An aspartate on a helix of the target, a bacterial HicA family toxin from a type II toxin-antitoxin system, sat at the center of this site, ringed by hydrogen bonds from one loop of a nanobody. All structures and outcomes here were computed predictions, untested by experiment.

Target: MRIRNLIAQLEDAGFVLVRTRGDHRIYEYRDATDHHLIAEVTIAGHDPDNAPPYLIREVRDAIEAAGGTWED

Starting nanobody: QVQLVESGGGMVQPGGSLRLSCAASGFTGILFRMSWVRRAPGKGPEWVSYISYLGSYTDYADSVKGRFTISRDNAKNTLYLQMNSLKPEDTALYYCARLSRSNGEYEEDIWGQGTQVTVSS

Backbone model:
């Protein structure tokens, strides 16, 4: 799975890019009403790169923690 | 107001087992990445284990890998550390901690007061 596909799933789940530092992009999911942080994940790497297995698990974990759906 | 309270420590012989618990209160349906950290006598903190929001990813220090198991029950807001095959060098004060992420790095920002584990013959 490419980093681009992880980003697409994060965005579909309602995560928003809030900060970029070098090749690290920080995505957050916040409550729609009071905007408190519910989950966050940092993506290291570039869109065409293959995602390492640990990152795929972390992104899925964060999406499901936010109440989103993961697509294999 | 988030509080973490560890329990389950005690004295055990080498080769024995203990199960540590970390009860979280003040969480309002919010999940956190969590860790176990220990401090042996006369030493600084040593990271022991990590668990993701739902527990689908876990990691361990090499010194405990294969002997310790981190888990969580989010319905009870409780974190666990199952410790098997305990050794004298596992003697330490064990803390659970909440992790927050800043600029791509995790830091423990809320700590429990710790539970003592003593492994001696």
């Amino acid at each position: 799975m490419r980093i681009r596909n992880l980003i697409a799933q994060l965005e579909d789940a309602g995560f928003v890019l809030v900060r970029t530092r070098g090749d690290h992009r920080i995505y957050e999911y916040r409550d729609a009403t009071d905007h408190h942080l519910i989950a966050e994940v940092t993506i290291a790497g570039h869109d065409p790169d293959n995602a390492p297995p640990y990152l795929i698990r972390e992104v899925r974990d964060a999406i499901e923690a936010a109440g989103g759906t993961w697509e294999d | 107001q988030v509080q973490l309270v560890e329990s389950g420590g005690g004295m055990v012989q080498p080769g024995g087992s203990l199960r540590l618990s970390c009860a979280a209160s003040g969480f309002t349906g919010i999940l956190f990445r969590m860790s176990w950290v220990r401090r042996a006598p006369g030493k600084g903190p040593e990271w022991v284990s990590y668990i993701s929001y739902l527990g689908s990813y876990t990691d361990y220090a090499d010194s405990v890998k294969g002997r310790f198991t981190i888990s969580r029950d989010n319905a009870k807001n409780t974190l666990y550390l199952q410790m098997n095959s305990l050794k004298p060098e596992d003697t330490a004060l064990y803390y659970c901690a909440r992790l927050s992420r800043s600029n791509g790095e995790y830091e423990e920002d809320i700590w429990g007061q710790g539970t003592q584990v003593t492994v001696s013959s």

That aspartate was D61, with residues numbered sequentially along each chain rather than by an antibody scheme. The binder's CDR2 surrounded it, CDR1 reached target H36, E40 and E58, and CDR3 lay against the target's strands. Each mutant was made from the running best, initially the starting design.

## Mutant 1: S52K

Binder S52, in CDR2, hydrogen-bonded to target D61 and rested against it. The prediction for S52K was a far worse binder. No reliable pose emerged. Although lysine could complement the aspartate's charge, it was probably too long for this spot.

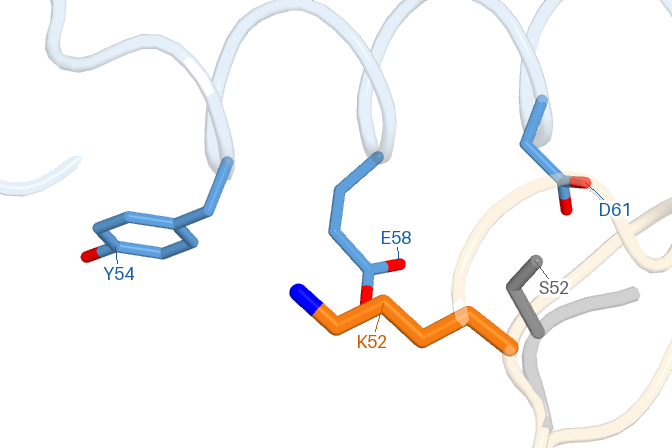
S52K overlaid on the earlier pose, with the old side chain gray, the new one orange, and target Y54, E58 and D61 blue. Each close-up shows one of several predicted models, with close polar atoms joined by dashes; some don't hold up in repeat predictions, and the text doesn't count them.

## Mutant 2: L54F

Binder L54 lay against target D61, E64 and A65, and its backbone bonded to D61. Modelling placed L54F far below the running best. The complex was left uncertain, perhaps because a rigid ring fitted the helix surface less well than leucine.

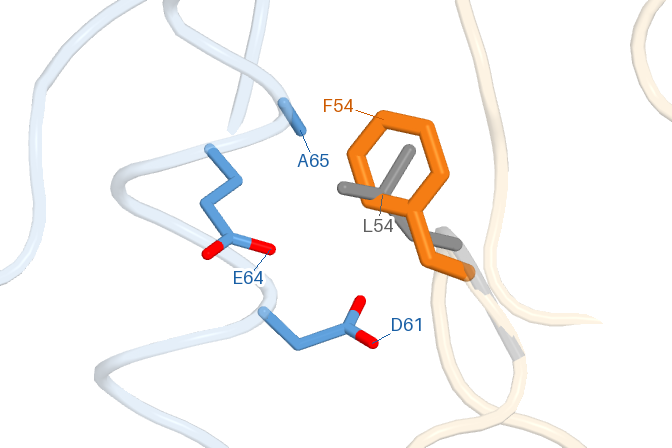
L54F beside target D61, E64 and A65.

## Mutant 3: Y53F

Binder Y53 nestled against target A39, A62 and A65, hydrogen-bonded to the backbone of target E40, and bonded through its own backbone to D61. The predicted affinity of Y53F trailed that of the running best by a wide margin, with no dependable pose. Only the hydroxyl had been removed, suggesting that its link to the target strand mattered greatly.

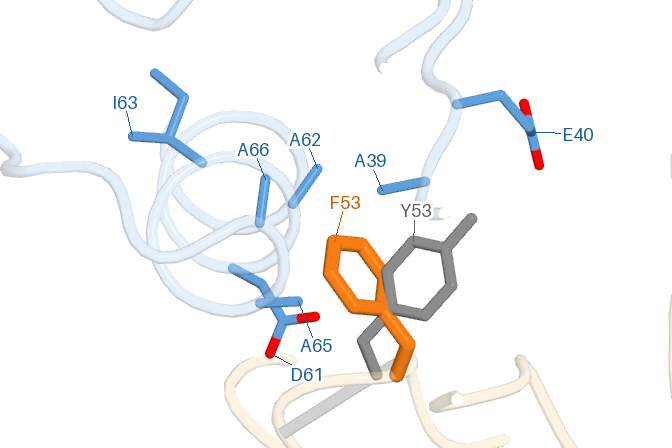
Y53F overlaid on the earlier pose, near target A39, E40, D61, A62 and A65.

## Mutant 4: L54H

Histidine replaced the binder leucine that covered target D61, E64 and A65. L54H was computed to be strongly unfavorable. The binder could not be placed with confidence. A polar ring was presumably a poor substitute for an aliphatic group beside the alanine's methyl.

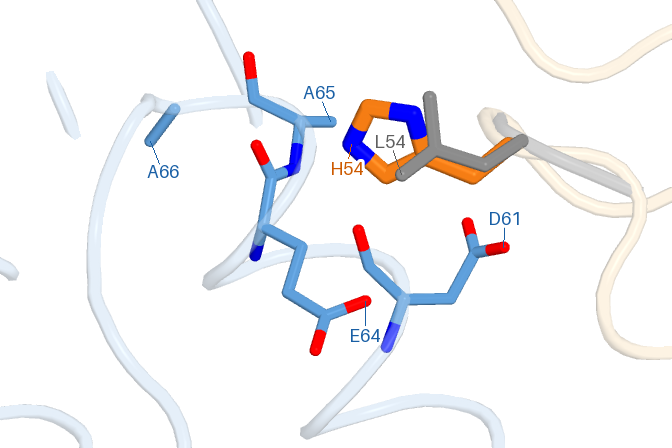
L54H overlaid on the earlier pose, near target D61, E64 and A65.

## Mutant 5: R33Q

Binder R33, in CDR1, formed salt bridges with target E40 and E58 and bonded to the E40 backbone. Evaluation of R33Q predicted a much looser binder than the running best. Its pose was unresolved. Glutamine could offer hydrogen bonds but no charge, which the two glutamates probably required.

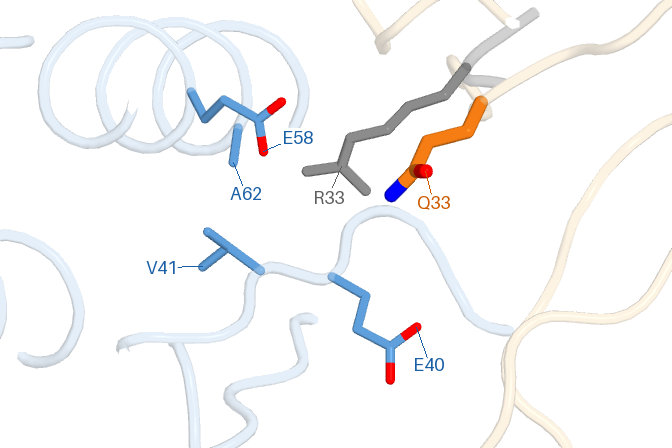
R33Q beside target E40, V41, E58 and A62.

## Mutant 6: G55H

Binder G55 gave a backbone hydrogen bond to target D61. With G55H installed, the binder was predicted to be far inferior. No trustworthy contacts were available to explain this, but the CDR2 turn may have needed glycine's backbone freedom.

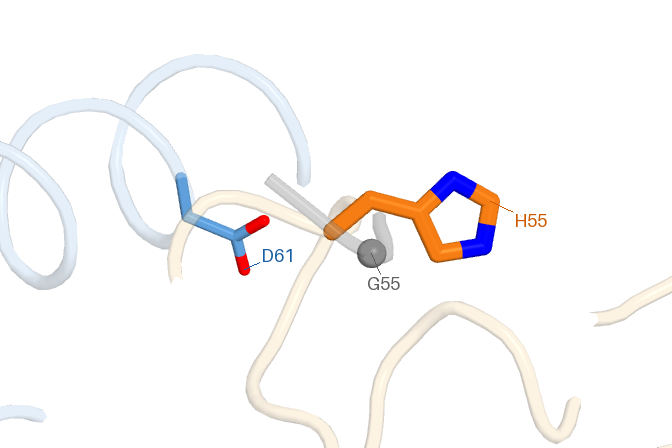
G55H overlaid on the earlier pose, near target D61.

## Mutant 7: I30L/Y53M

Binder I30, in CDR1, touched target H36, while binder Y53 spanned the target's strand and helix. I30L/Y53M gave a far worse binder in the prediction, without a settled pose. Loss of the tyrosine was a plausible cause given Y53F, although this pair did not separate the two mutations.

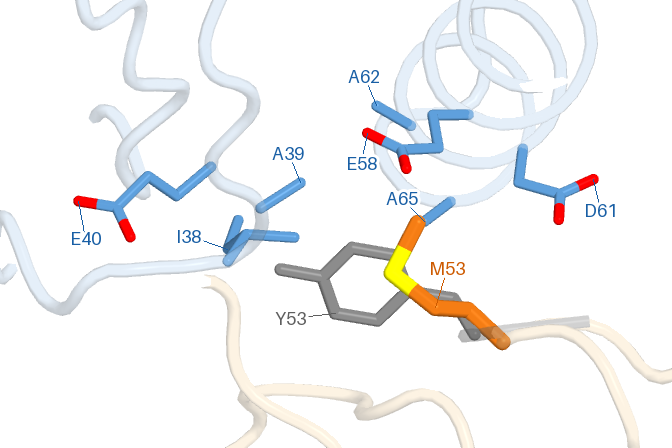
Y53M among target A39, E40, D61, A62 and A65.

## Mutant 8: L54F/N103D

Binder L54 sat on the target helix, and binder N103, in CDR3, hydrogen-bonded to target R21. The calculation put L54F/N103D below the running best. The drop was less severe than for L54F alone, hinting that aspartate helped, but the pose was too uncertain to show how.

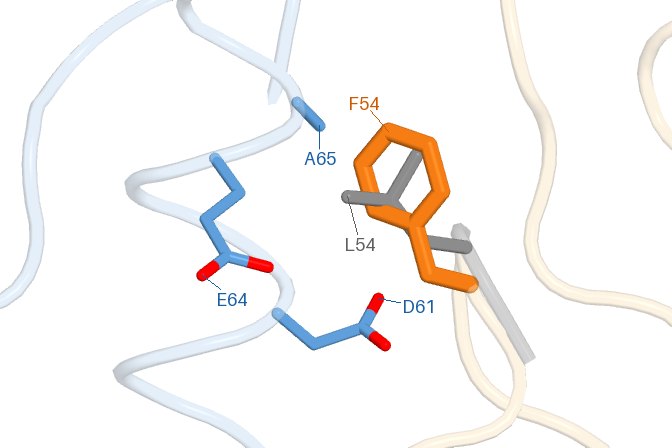
L54F from the double mutant, beside target D61, E64 and A65.

## Mutant 9: S52T

Threonine replaced the binder serine that bonded to target D61. The expected affinity of S52T fell far short of the running best's, and no convincing complex formed. The hydroxyl remained, so the added methyl probably crowded the loop. As with lysine, the problem appeared to be room.

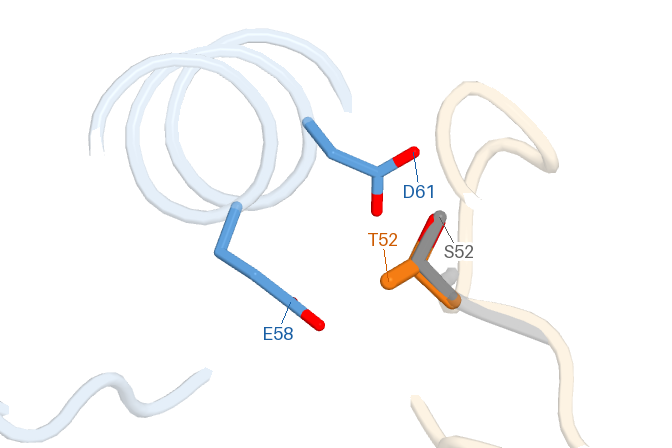
S52T overlaid on the earlier pose, near target E58 and D61.

## Mutant 10: L31R/L54V

Binder L31, in CDR1, only grazed target I38 and A65, whereas binder L54 leaned on the helix. L31R/L54V was modelled as highly unfavorable, with no clear binding mode. Arginine may have disliked its nonpolar neighbors, or valine may have lacked leucine's reach, but neither could be singled out.

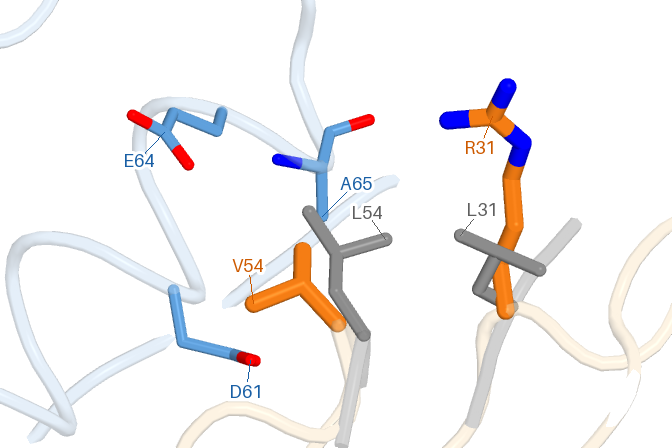
L31R/L54V overlaid on the earlier pose, near target D61, E64 and A65.

## Mutant 11: Y57N

Binder Y57, in CDR2, rested on target Y54, R57 and E58. Y57N yielded a tighter predicted binder and became the running best.

The asparagine hydrogen-bonded to target R57, E58 and the backbone of target Y54, while still lying against R57. Binder Y50 lost its packing with target E58 but kept its hydrogen bond. A small amide apparently suited this polar stretch of helix better than a large ring.

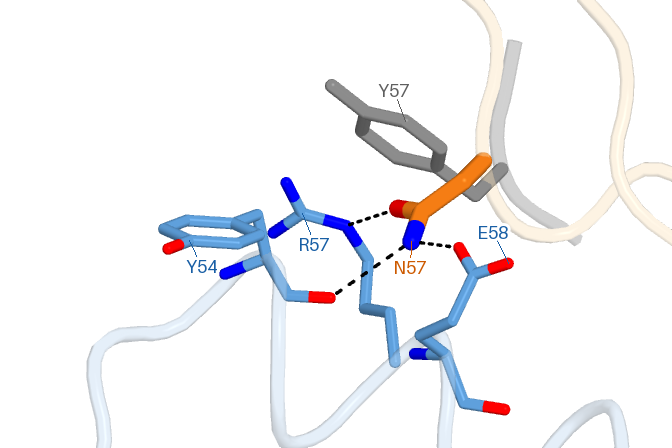
Y57N beside target Y54, R57 and E58.

## Mutant 12: L31Y/Y53V

In the design now carrying N57, binder L31 brushed target I38 and A65, and binder Y53 still linked strand and helix. With L31Y/Y53V in place, computed binding was greatly inferior, and the pose was doubtful. Valine lacked both the ring and the hydroxyl of Y53, a likely cause, though L31Y may have contributed.

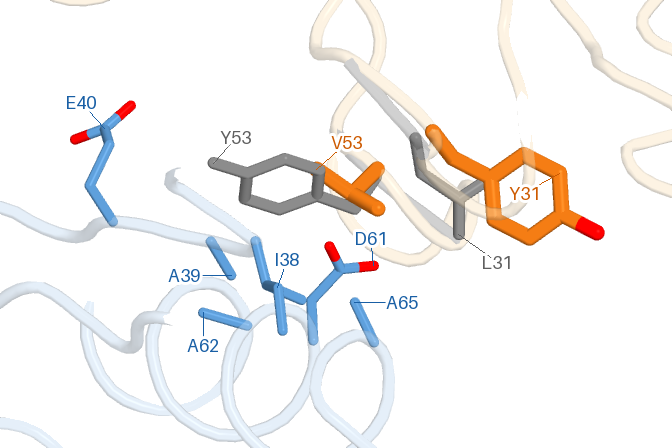
L31Y/Y53V overlaid on the earlier pose, near target I38, A39, E40, A62 and A65.

## Mutant 13: Y50R

Binder Y50, at the start of CDR2, hydrogen-bonded to target E58. Y50R made a far worse binder by prediction. No reliable structure showed why. A salt bridge might have seemed possible, but binder R33 already paired with that glutamate, and a second arginine may have crowded or repelled it.

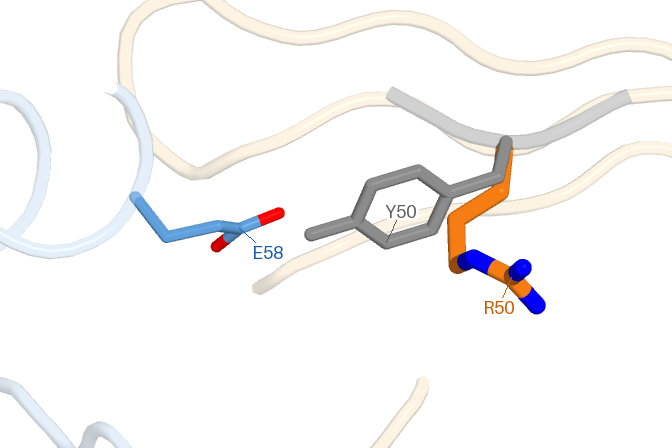
Y50R beside target E58.

## Mutant 14: I30L

Binder I30 contacted H36 in a target loop. Modelling ranked I30L above the running best, and it was carried forward with Y57N.

Leucine reached both target H36 and I38, and binder N57 gained packing against target Y54. Moving the side chain's branch outward probably improved the fit. This also pointed to Y53M as the liability in mutant 7, although that design had lacked N57.

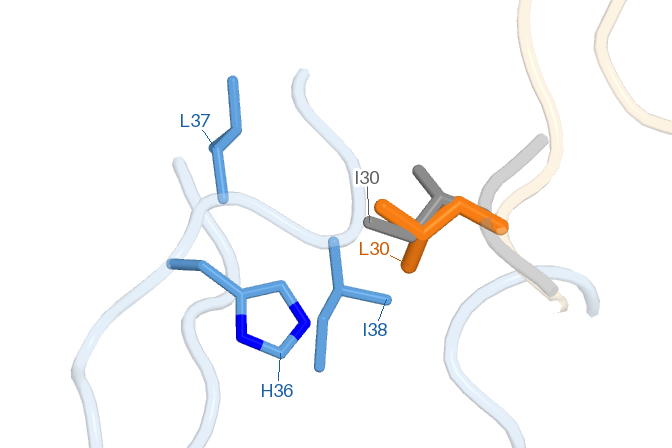
I30L beside target H36, L37 and I38.

## Mutant 15: R33K

Binder R33 bridged target E40 and E58, also lying against E40 and bonding to its backbone. The predicted affinity of R33K roughly equaled that of the running best, so arginine stayed.

Lysine lost the packing but preserved both salt bridges and the backbone bond. Set beside R33Q, this suggested that positive charge mattered more than arginine's particular shape.

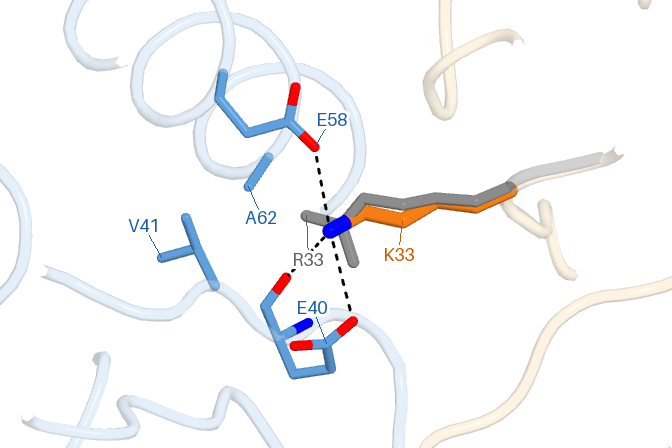
R33K beside target E40, V41, E58 and A62.

## Mutant 16: S56G

Binder S56 touched target D61 and bonded to it through both backbone and side chain. S56G had essentially no computed effect, and serine was retained.

Glycine kept only the backbone bond, and binder N57 lost its packing with target Y54. The serine hydroxyl seemed dispensable, perhaps because target D61 had several other donors.

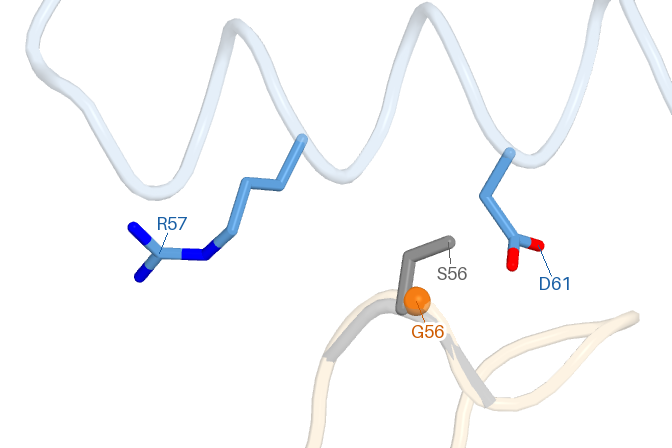
S56G beside target R57 and D61.

## Mutant 17: N103D/E108P

Both mutations lay in CDR3, where binder N103 by now made only glancing contact with target R21 and binder E108 had no persistent partner on the target. N103D/E108P was predicted to bind more tightly than the running best, and both were kept.

D103 settled against target R21 in a salt bridge, while P108 made no lasting target contact. Binder R101 came near the like-charged target R19, and binder N57 lost its packing with target Y54. The new charge pair was a plausible source of the gain, consistent with mutant 8, but proline might also have helped by stiffening the loop.

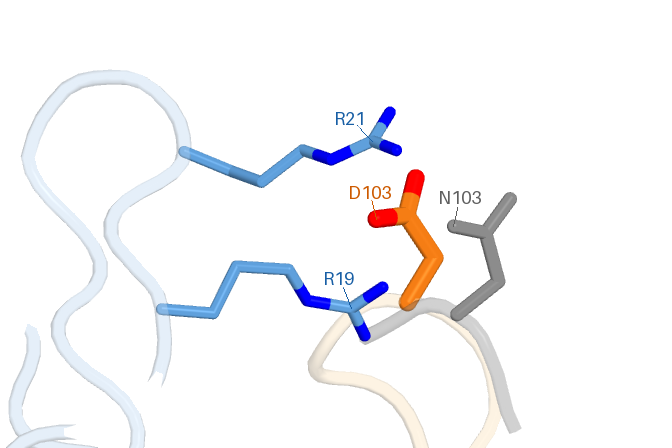
N103D beside target R19 and R21.

## The overall best and its site

The best design carried I30L/Y57N/N103D/E108P and ranked far above the start, with a confidently predicted interface.

Final sequence: QVQLVESGGGMVQPGGSLRLSCAASGFTGLLFRMSWVRRAPGKGPEWVSYISYLGSNTDYADSVKGRFTISRDNAKNTLYLQMNSLKPEDTALYYCARLSRSDGEYEPDIWGQGTQVTVSS

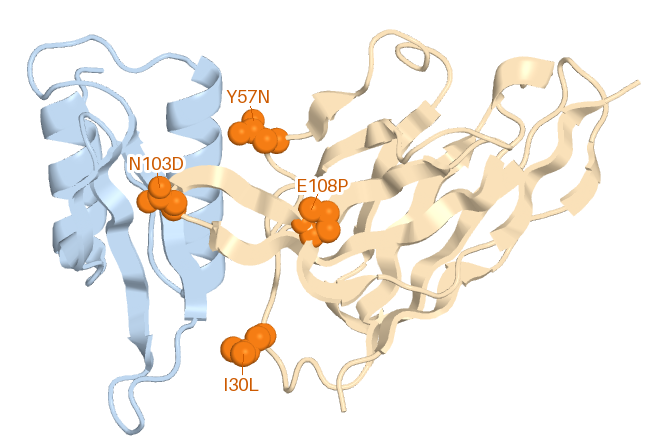
The final complex, with the target pale blue, the binder pale orange, and side chains that differ from the start as orange spheres.

The predictions favored a compact CDR2 wrapped around target D61: a small serine at binder position 52, tyrosine with its hydroxyl at 53, leucine at 54 and glycine at 55. Position 56 managed with its backbone bond alone. Target E40 and E58 called for a positive residue at binder position 33, either arginine or lysine, with binder Y50 and a small amide at 57 supplying hydrogen bonds along the helix.

At the edges, the models favored leucine at binder position 30 against target H36, although its contact with I38 did not persist in the final complex. They also favored aspartate at 103 facing target R21, in company with proline at 108. Binder R101 ended up paired with target E28 and E40, and binder Y106 bonded to E40, but neither position was varied.

The binder changes to avoid, by these predictions, were added bulk at 52 or 55, rings at 54, loss of the hydroxyl at 53, loss of the charge at 33, and positive residues at 50 or 52, however inviting the nearby target acids looked.